Binder edits at the surface of a DUF29 domain-containing protein

The binder, an 85-residue minibinder with three helices, covered a helical face and nearby loops of a DUF29 domain-containing protein from Nostocales. This surface included an acidic patch, a mix of polar and nonpolar helical side chains, and a largely hydrophobic tail near the C-terminus.

Target sequence: MKSLAELIIESSLLLNQIDEHPDYKALLNKGYHPDLNLGDAQTALAYLLRELDPPSIPAPKIFEIEVSHE

Starting binder sequence: SPTMAQLSKEERQQVRERARLKLAMELKAEAIALERELRRIGTSASEEERERIIEKIAFLEDQIGGIINDSPELQRQFAELARRL

Structure prediction before any mutation:
């Protein structure tokens, strides 16, 4: 049985294959523009994997400076 | 501040894009840190440990791509910010 981490990694790689598929690119060129897209799906998988294996480094200061403008 | 349910579709997309950029930058910072670690440990680490680090770096870059590839604007913003890391 594959681990949850293996399943997430494999799913992320399959989403990348979909993103590069010419039929998918053709849909984009025809105006396919959903509210939730493949980038959102990849983001959800990335957050889930980080919950299983949290990073050991702090958030980049450059991005934190941008947020603090609010 | 309004909740996501109170925002228009366009406003929700903007919130999600900012979150995606933040995540992509965090992943890039982690990848850079791992590249520096790999150079620092050199041959003092086993072949297996070095290969594990290389594979993690490659996967982080694949994740970044998946998060930003559908948006030229996110790619542009990511490239600008990543140069400062």
């Amino acid at each position: 049985m594959k681990s949850l981490a293996e399943l997430i990694i494999e799913s992320s790689l399959l989403l990348n294959q979909i993103d590069e598929h010419p039929d998918y690119k053709a849909l984009l060129n025809k105006g396919y523009h959903p509210d939730l897209n493949l980038g959102d799906a990849q983001t959800a998988l990335a957050y889930l994997l980080r919950e299983l294996d949290p990073p050991s480094i702090p958030a980049p200061k450059i991005f934190e400076i941008e947020v603090s403008h609010e | 501040s309004p909740t996501m349910a109170q925002l228009s579709k366009e406003e929700r997309q903007q919130v999600r894009e900012r979150a995606r950029l933040k995540l992509a930058m965090e992943l890039k910072a982690e990848a850079i840190a791992l590249e520096r670690e790999l150079r620092r440990i050199g041959t003092s680490a086993s072949e297996e440990e070095r290969e594990r680090i290389i594979e993690k770096i490659a996967f982080l870059e694949d994740q970044i791509g998946g998060i930003i590839n559908d948006s030229p604007e996110l790619q542009r913003q990511f490239a600008e910010l990543a140069r400062r890391l």

The binder's first helix ran from the target's acidic Asp35 and Asp40, past Tyr47 and Arg50, to the tail bearing Pro60 and Phe63. Its second helix lay along the target's helical face, and its third reached the tail. All structures and binding effects described here were computed, not measured, and remain predictions however plausible they seem. Each variant was made from and compared with the baseline, the best design up to that point, and all edits were to the binder.

Variant 1. With E30L, F59M and G66T, computed binding went down sharply, and the complex could not be modelled reliably. Binder Glu30 had formed a salt bridge with target Arg50, which leucine cannot do. On the second helix, Phe59 had rested against target Ile9, Ser12, Leu13 and Leu49, while Gly66 lay close to target Asn16, Gly39 and Gln42. Lost charge pairing, altered packing or crowding could each have contributed.

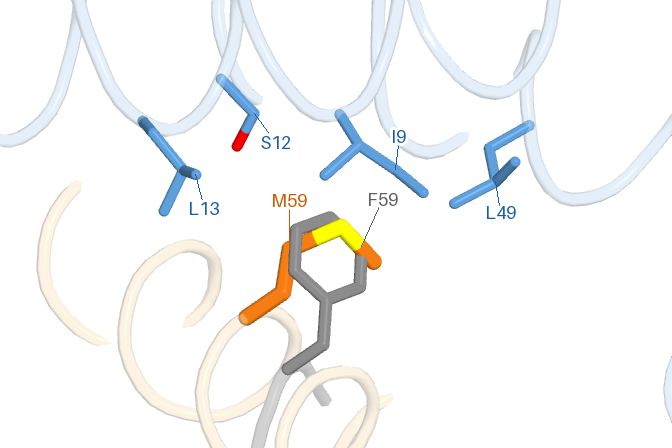
Close-up of F59M, with the old side chain in gray, the new one in orange, and target Ile9, Ser12, Leu13 and Leu49 in blue. Here and below, any dashes link polar atoms that lie close in one sampled model; the description keeps to bonds found in a majority of the models.

Variant 2. The predicted effect of R18M with I67T was negative. Position 18, on the first helix, lost only a marginal contact with target Phe63. On the second helix, Ile67 had lain against target Gln42, whereas the smaller Thr67 met Thr43. Binder Ala19 gained contact with target Tyr47, but the salt bridges from binder Arg12 and Lys56 to target Asp35 and Asp53 disappeared, which may have outweighed the gains.

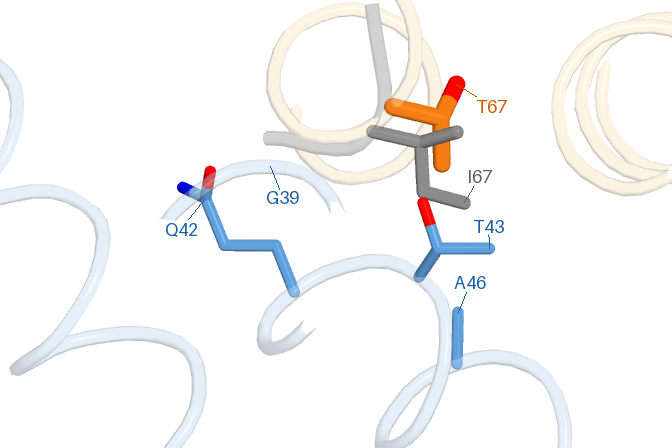
I67T beside target Gly39, Gln42, Thr43 and Ala46.

Variant 3. L21K and F59W had a strongly negative predicted effect, leaving the binder's placement uncertain. Leu21, on the first helix, had given target Phe63 a nonpolar partner, a role that charged lysine suits less well. Tryptophan may also have been too bulky for the site between target Ile9 and Leu49, although the two edits were not separated.

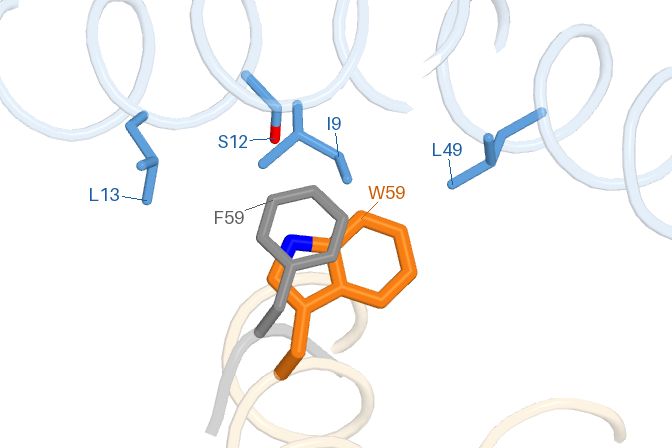
F59W with target Ile9, Ser12, Leu13 and Leu49.

Variant 4. After R20E and K22R, computed binding fell steeply, and no dependable model of the complex emerged. Binder Arg20 had lain across target Gly39 and Thr43 and formed a salt bridge with Asp40, so glutamate probably put like charges together. That seemed a likelier cause than the conservative exchange at position 22, next to target Phe63, but neither edit was tried alone.

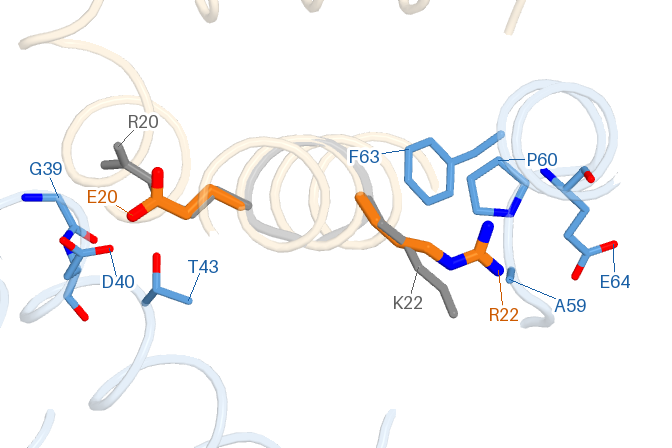
K22R and R20E laid onto the earlier design's pose, near target Gly39, Asp40, Thr43, Pro60 and Phe63.

Variant 5. With M25I alone, computed binding went up. Met25, on the first helix, had only grazed target Pro60, whereas Ile25 settled against both Pro60 and Phe63. A compact, branched hydrophobic side chain apparently fitted these rings better than flexible methionine did. The edit was carried forward into the baseline.

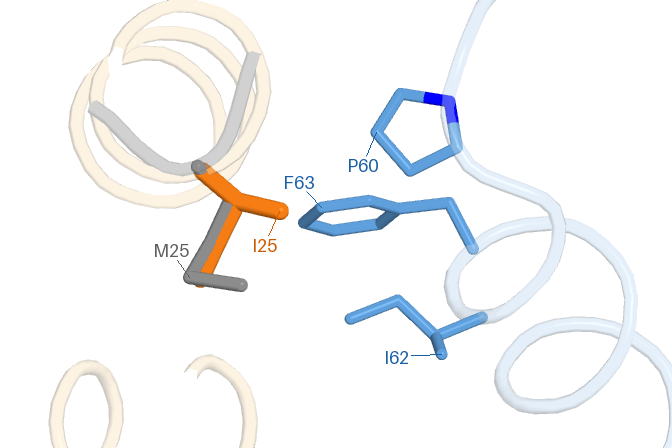
M25I next to target Pro60, Ile62 and Phe63.

Variant 6. For E30R, A33M and I67N, the predicted effect was strongly negative. The binder had no well-defined position, so only the old contacts offered clues. Arginine at position 30 replaced a salt-bridge partner of target Arg50 with a potentially repulsive charge. Methionine added bulk where binder Ala33 had met target Ile57, and asparagine removed the nonpolar surface that binder Ile67 had presented to target Gln42.

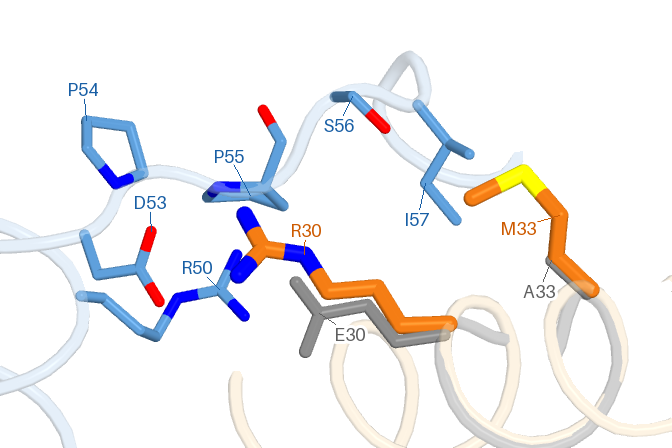
E30R and A33M superimposed on the earlier design's pose, with target Arg50, Asp53, Pro55 and Ile57.

Variant 7. Q14K, D62S and R84I together had a positive predicted effect, and all three entered the baseline. Position 14 had no lasting target contact before or after, position 62 kept its backbone hydrogen bond to target Asn16, and position 84, on the third helix, stayed against target Ile62. Elsewhere, binder Glu26 gained contact with target Ala59, while binder Arg20 lost its close packing with target Asp40. Isoleucine was a chemically reasonable partner for hydrophobic Ile62, but the contacts did not clearly explain the gain.

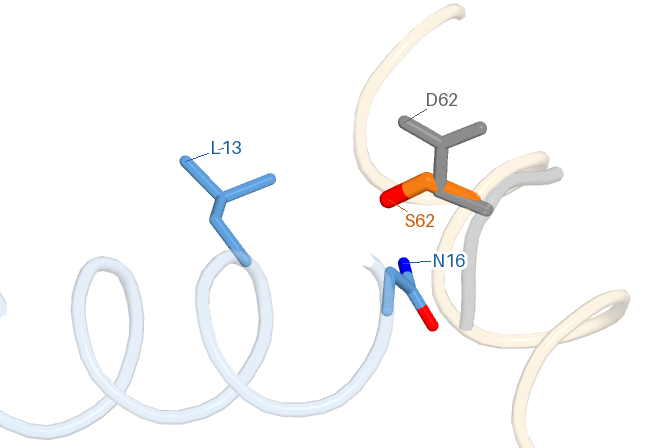
D62S alongside target Leu13 and Asn16.

Variant 8. K9S, R16Y and L23I, all on the first helix, sent computed binding far down, and the binder shifted on the target. Lys9 had touched target Asp35, and Arg16 had formed salt bridges with Asp35 and Asp40. Afterwards, Ser9 had no stable partner and Tyr16 lay against target Ile9. Position 23 moved from target Thr43, Tyr47 and Arg50 to Ser12 and Ala46. Losing the hold on the acidic patch plausibly allowed the shift, though L23I could also have contributed.

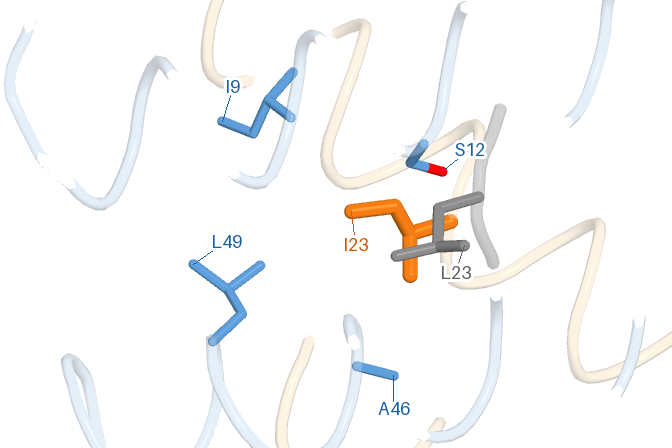
L23I with the old binder laid onto the new pose, among target Ile9, Ser12, Ala46 and Leu49.

Variant 9. The combination of L27P, I67T and N69Y had a large negative predicted effect and yielded no trustworthy arrangement of the chains. Leu27 had only brushed target Arg50, but proline lacks a backbone amide hydrogen and may have disrupted the first helix. Tyrosine replaced binder Asn69, which had hydrogen-bonded to target Asp19, and I67T had already appeared in an unfavorable variant.

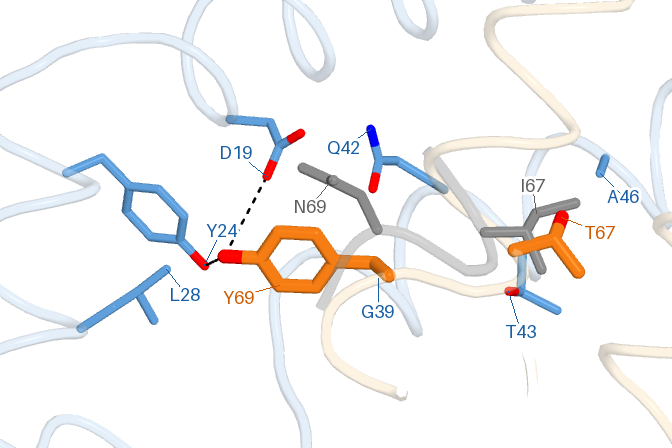
I67T and N69Y near target Asp19, Tyr24, Gln42 and Thr43.

Variant 10. Computed binding went down with S62Q and G66Y, both on the second helix. Tyr66 pressed against target Ser12, Asn16 and Gln42, in a region that glycine had only skimmed. However, position 62 lost its backbone hydrogen bond to target Asn16, binder Phe59 separated from target Ser12 and Leu13, and binder Ile67 left target Gln42. The large ring may have made its own contacts at the cost of displacing its neighbors.

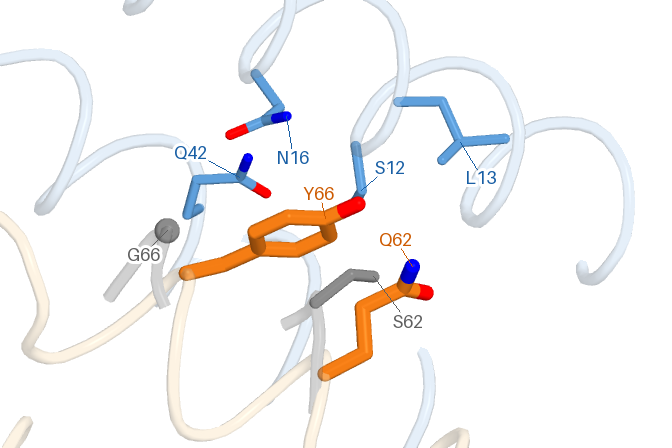
G66Y and S62Q with target Ser12, Leu13, Asn16 and Gln42.

Variant 11. When L23Q, L27E and I67R were introduced, computed binding dropped heavily and the binding mode became unclear. Each edit exchanged a hydrophobic side chain for a polar or charged one. Binder Leu23 had covered target Thr43, Tyr47 and Arg50, with binder Leu27 at the edge of that site, and Ile67 had adjoined target Gln42. The cost of burying polar groups in the middle of the interface offered a likely explanation.

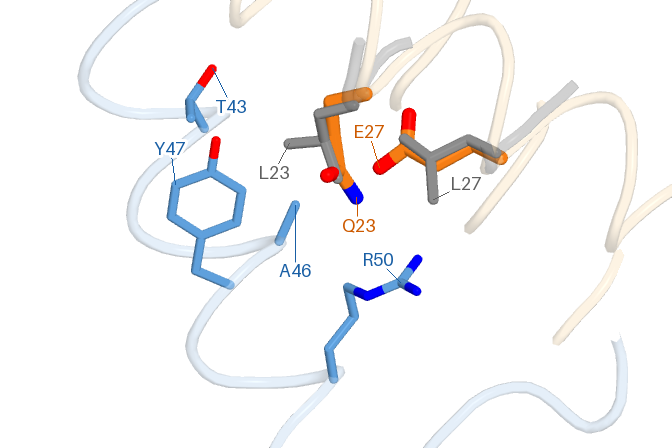
L23Q and L27E beside target Thr43, Ala46, Tyr47 and Arg50.

Variant 12. The predicted effect of R16M, L23F and S62A was strongly negative, with no reliable bound structure. Methionine could not reproduce the salt bridges from binder Arg16 to target Asp35 and Asp40, and phenylalanine may have crowded the space beside target Thr43 and Tyr47. S62A seemed the mildest change, since a hydrogen bond made through the binder's backbone need not depend on the side chain.

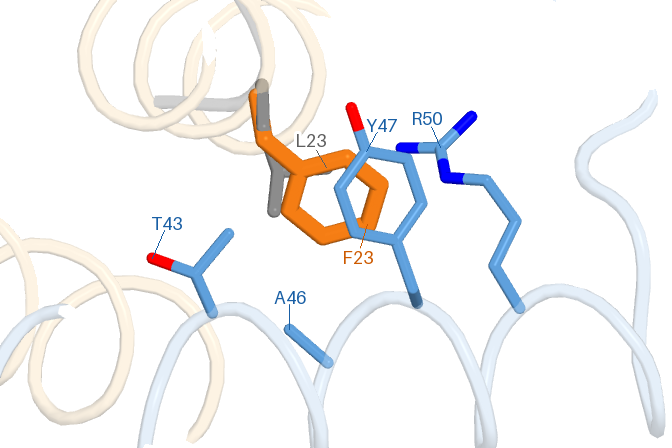
L23F among target Thr43, Ala46, Tyr47 and Arg50.

Variant 13. With L27M and F59I, computed binding rose, and both edits joined the baseline. Met27 lay against target Ala46 and Arg50, whereas leucine had scarcely reached Arg50. Ile59 kept only target Ile9 from the contacts of phenylalanine, but nearby binder Ser62 and Gln63 gained hydrogen bonds to target Asn16 and Ser12, respectively. The longer reach of methionine, a closer seating of the second helix, or both may have compensated for losing the salt bridge from binder Glu26 to target Arg50 and the hydrogen bond from binder Asn69 to target Asp19.

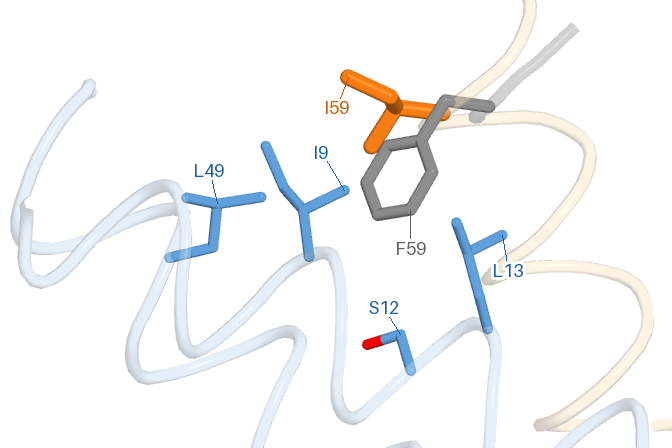
F59I next to target Ile9, Ser12, Leu13 and Leu49.

Variant 14. E26L, M27Q and L60G brought computed binding down sharply, and the binder could not be placed with confidence. Glu26 had rested on target Ala59 and Pro60, and Met27 on target Ala46 and Arg50, so the edits changed the polarity of both contacts. Binder Leu60 had made little contact with the target, but glycine there may have destabilized the second helix.

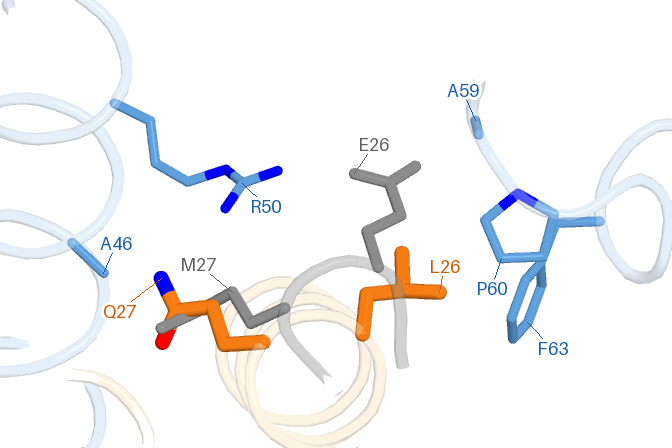
E26L and M27Q laid onto the earlier design's pose, with target Ala46, Arg50, Ala59, Pro60 and Phe63.

Variant 15. For R16Y, I25M and E26L, the predicted effect was large and negative, and the geometry of the complex was left unresolved. The edits removed the arginine that paired with target Asp35 and Asp40, reversed the favorable M25I edit, and altered the neighboring contact with target Ala59 and Pro60. The first helix probably lost support at both the acidic patch and the tail.

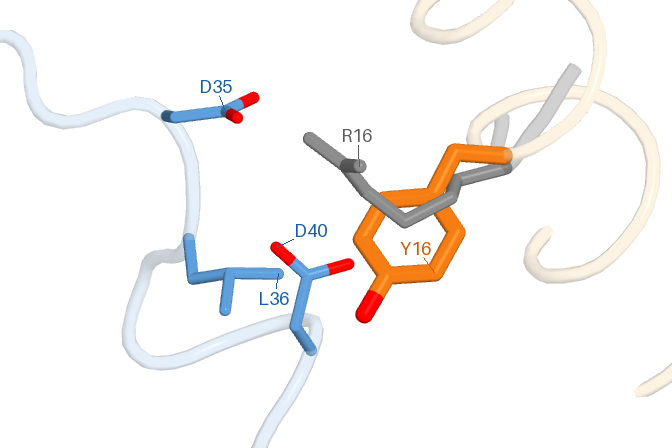
R16Y superimposed on the earlier design's pose, near target Asp35, Leu36 and Asp40.

Variant 16. N69G left computed binding essentially unchanged, and the baseline was retained. By this stage Asn69, late in the second helix, made only glancing contact with target Asp19 and Glu20, so there was probably little to lose. Gly69 had no persistent partner. Elsewhere, binder Arg18 gained a salt bridge with target Glu66, while binder Asp70 lost its hydrogen bond to target Asn37.

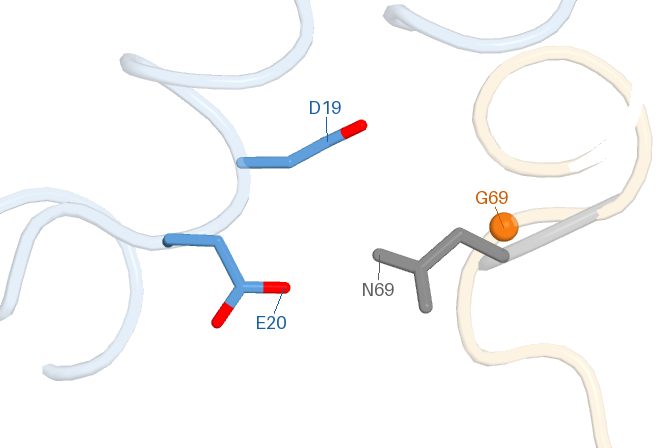
N69G beside target Asp19 and Glu20.

The highest-ranked design was variant 13, which carried Q14K, M25I, L27M, F59I, D62S and R84I. Its computed binding was far better than that of the starting design, and its interface was modelled with confidence.

Final binder sequence: SPTMAQLSKEERQKVRERARLKLAIEMKAEAIALERELRRIGTSASEEERERIIEKIAILESQIGGIINDSPELQRQFAELARIL

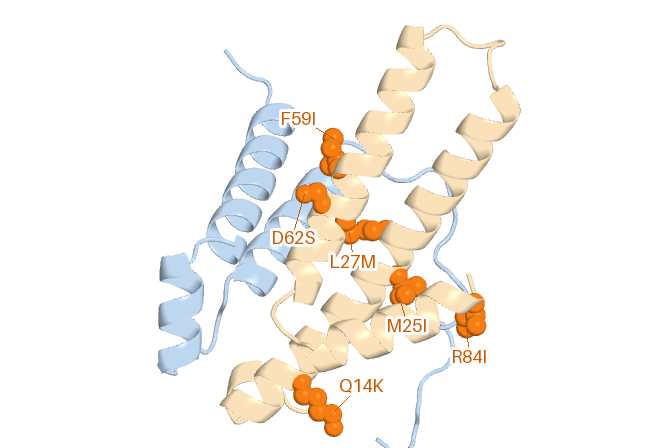
The whole final complex, with the target in pale blue, the binder in pale orange and the side chains that differ from the start as orange spheres.

The predictions favored basic binder residues opposite target Asp35 and Asp40, namely Lys9, Arg12, Arg16 and Arg20, and an acidic Glu30 opposite target Arg50. Against the target's tail they favored hydrophobic side chains, supplied by binder Leu21, Ile25, Leu81, Ile84 and Leu85, with Ile25 the only improvement shown by a single edit. On the helical face, the preferred binder combined nonpolar Leu23, Met27, Ile59 and Ile67 with hydrogen bonds from Ser62 and Gln63, and kept a small Gly66. Evidence on what to avoid came from combined edits and was less certain for any one position. It pointed against reversing the binder's charge at 20 or 30, removing Arg16, making the hydrophobic contacts polar, adding bulk at 23, 59 or 66, and putting proline at 27 or glycine at 60 within the helices.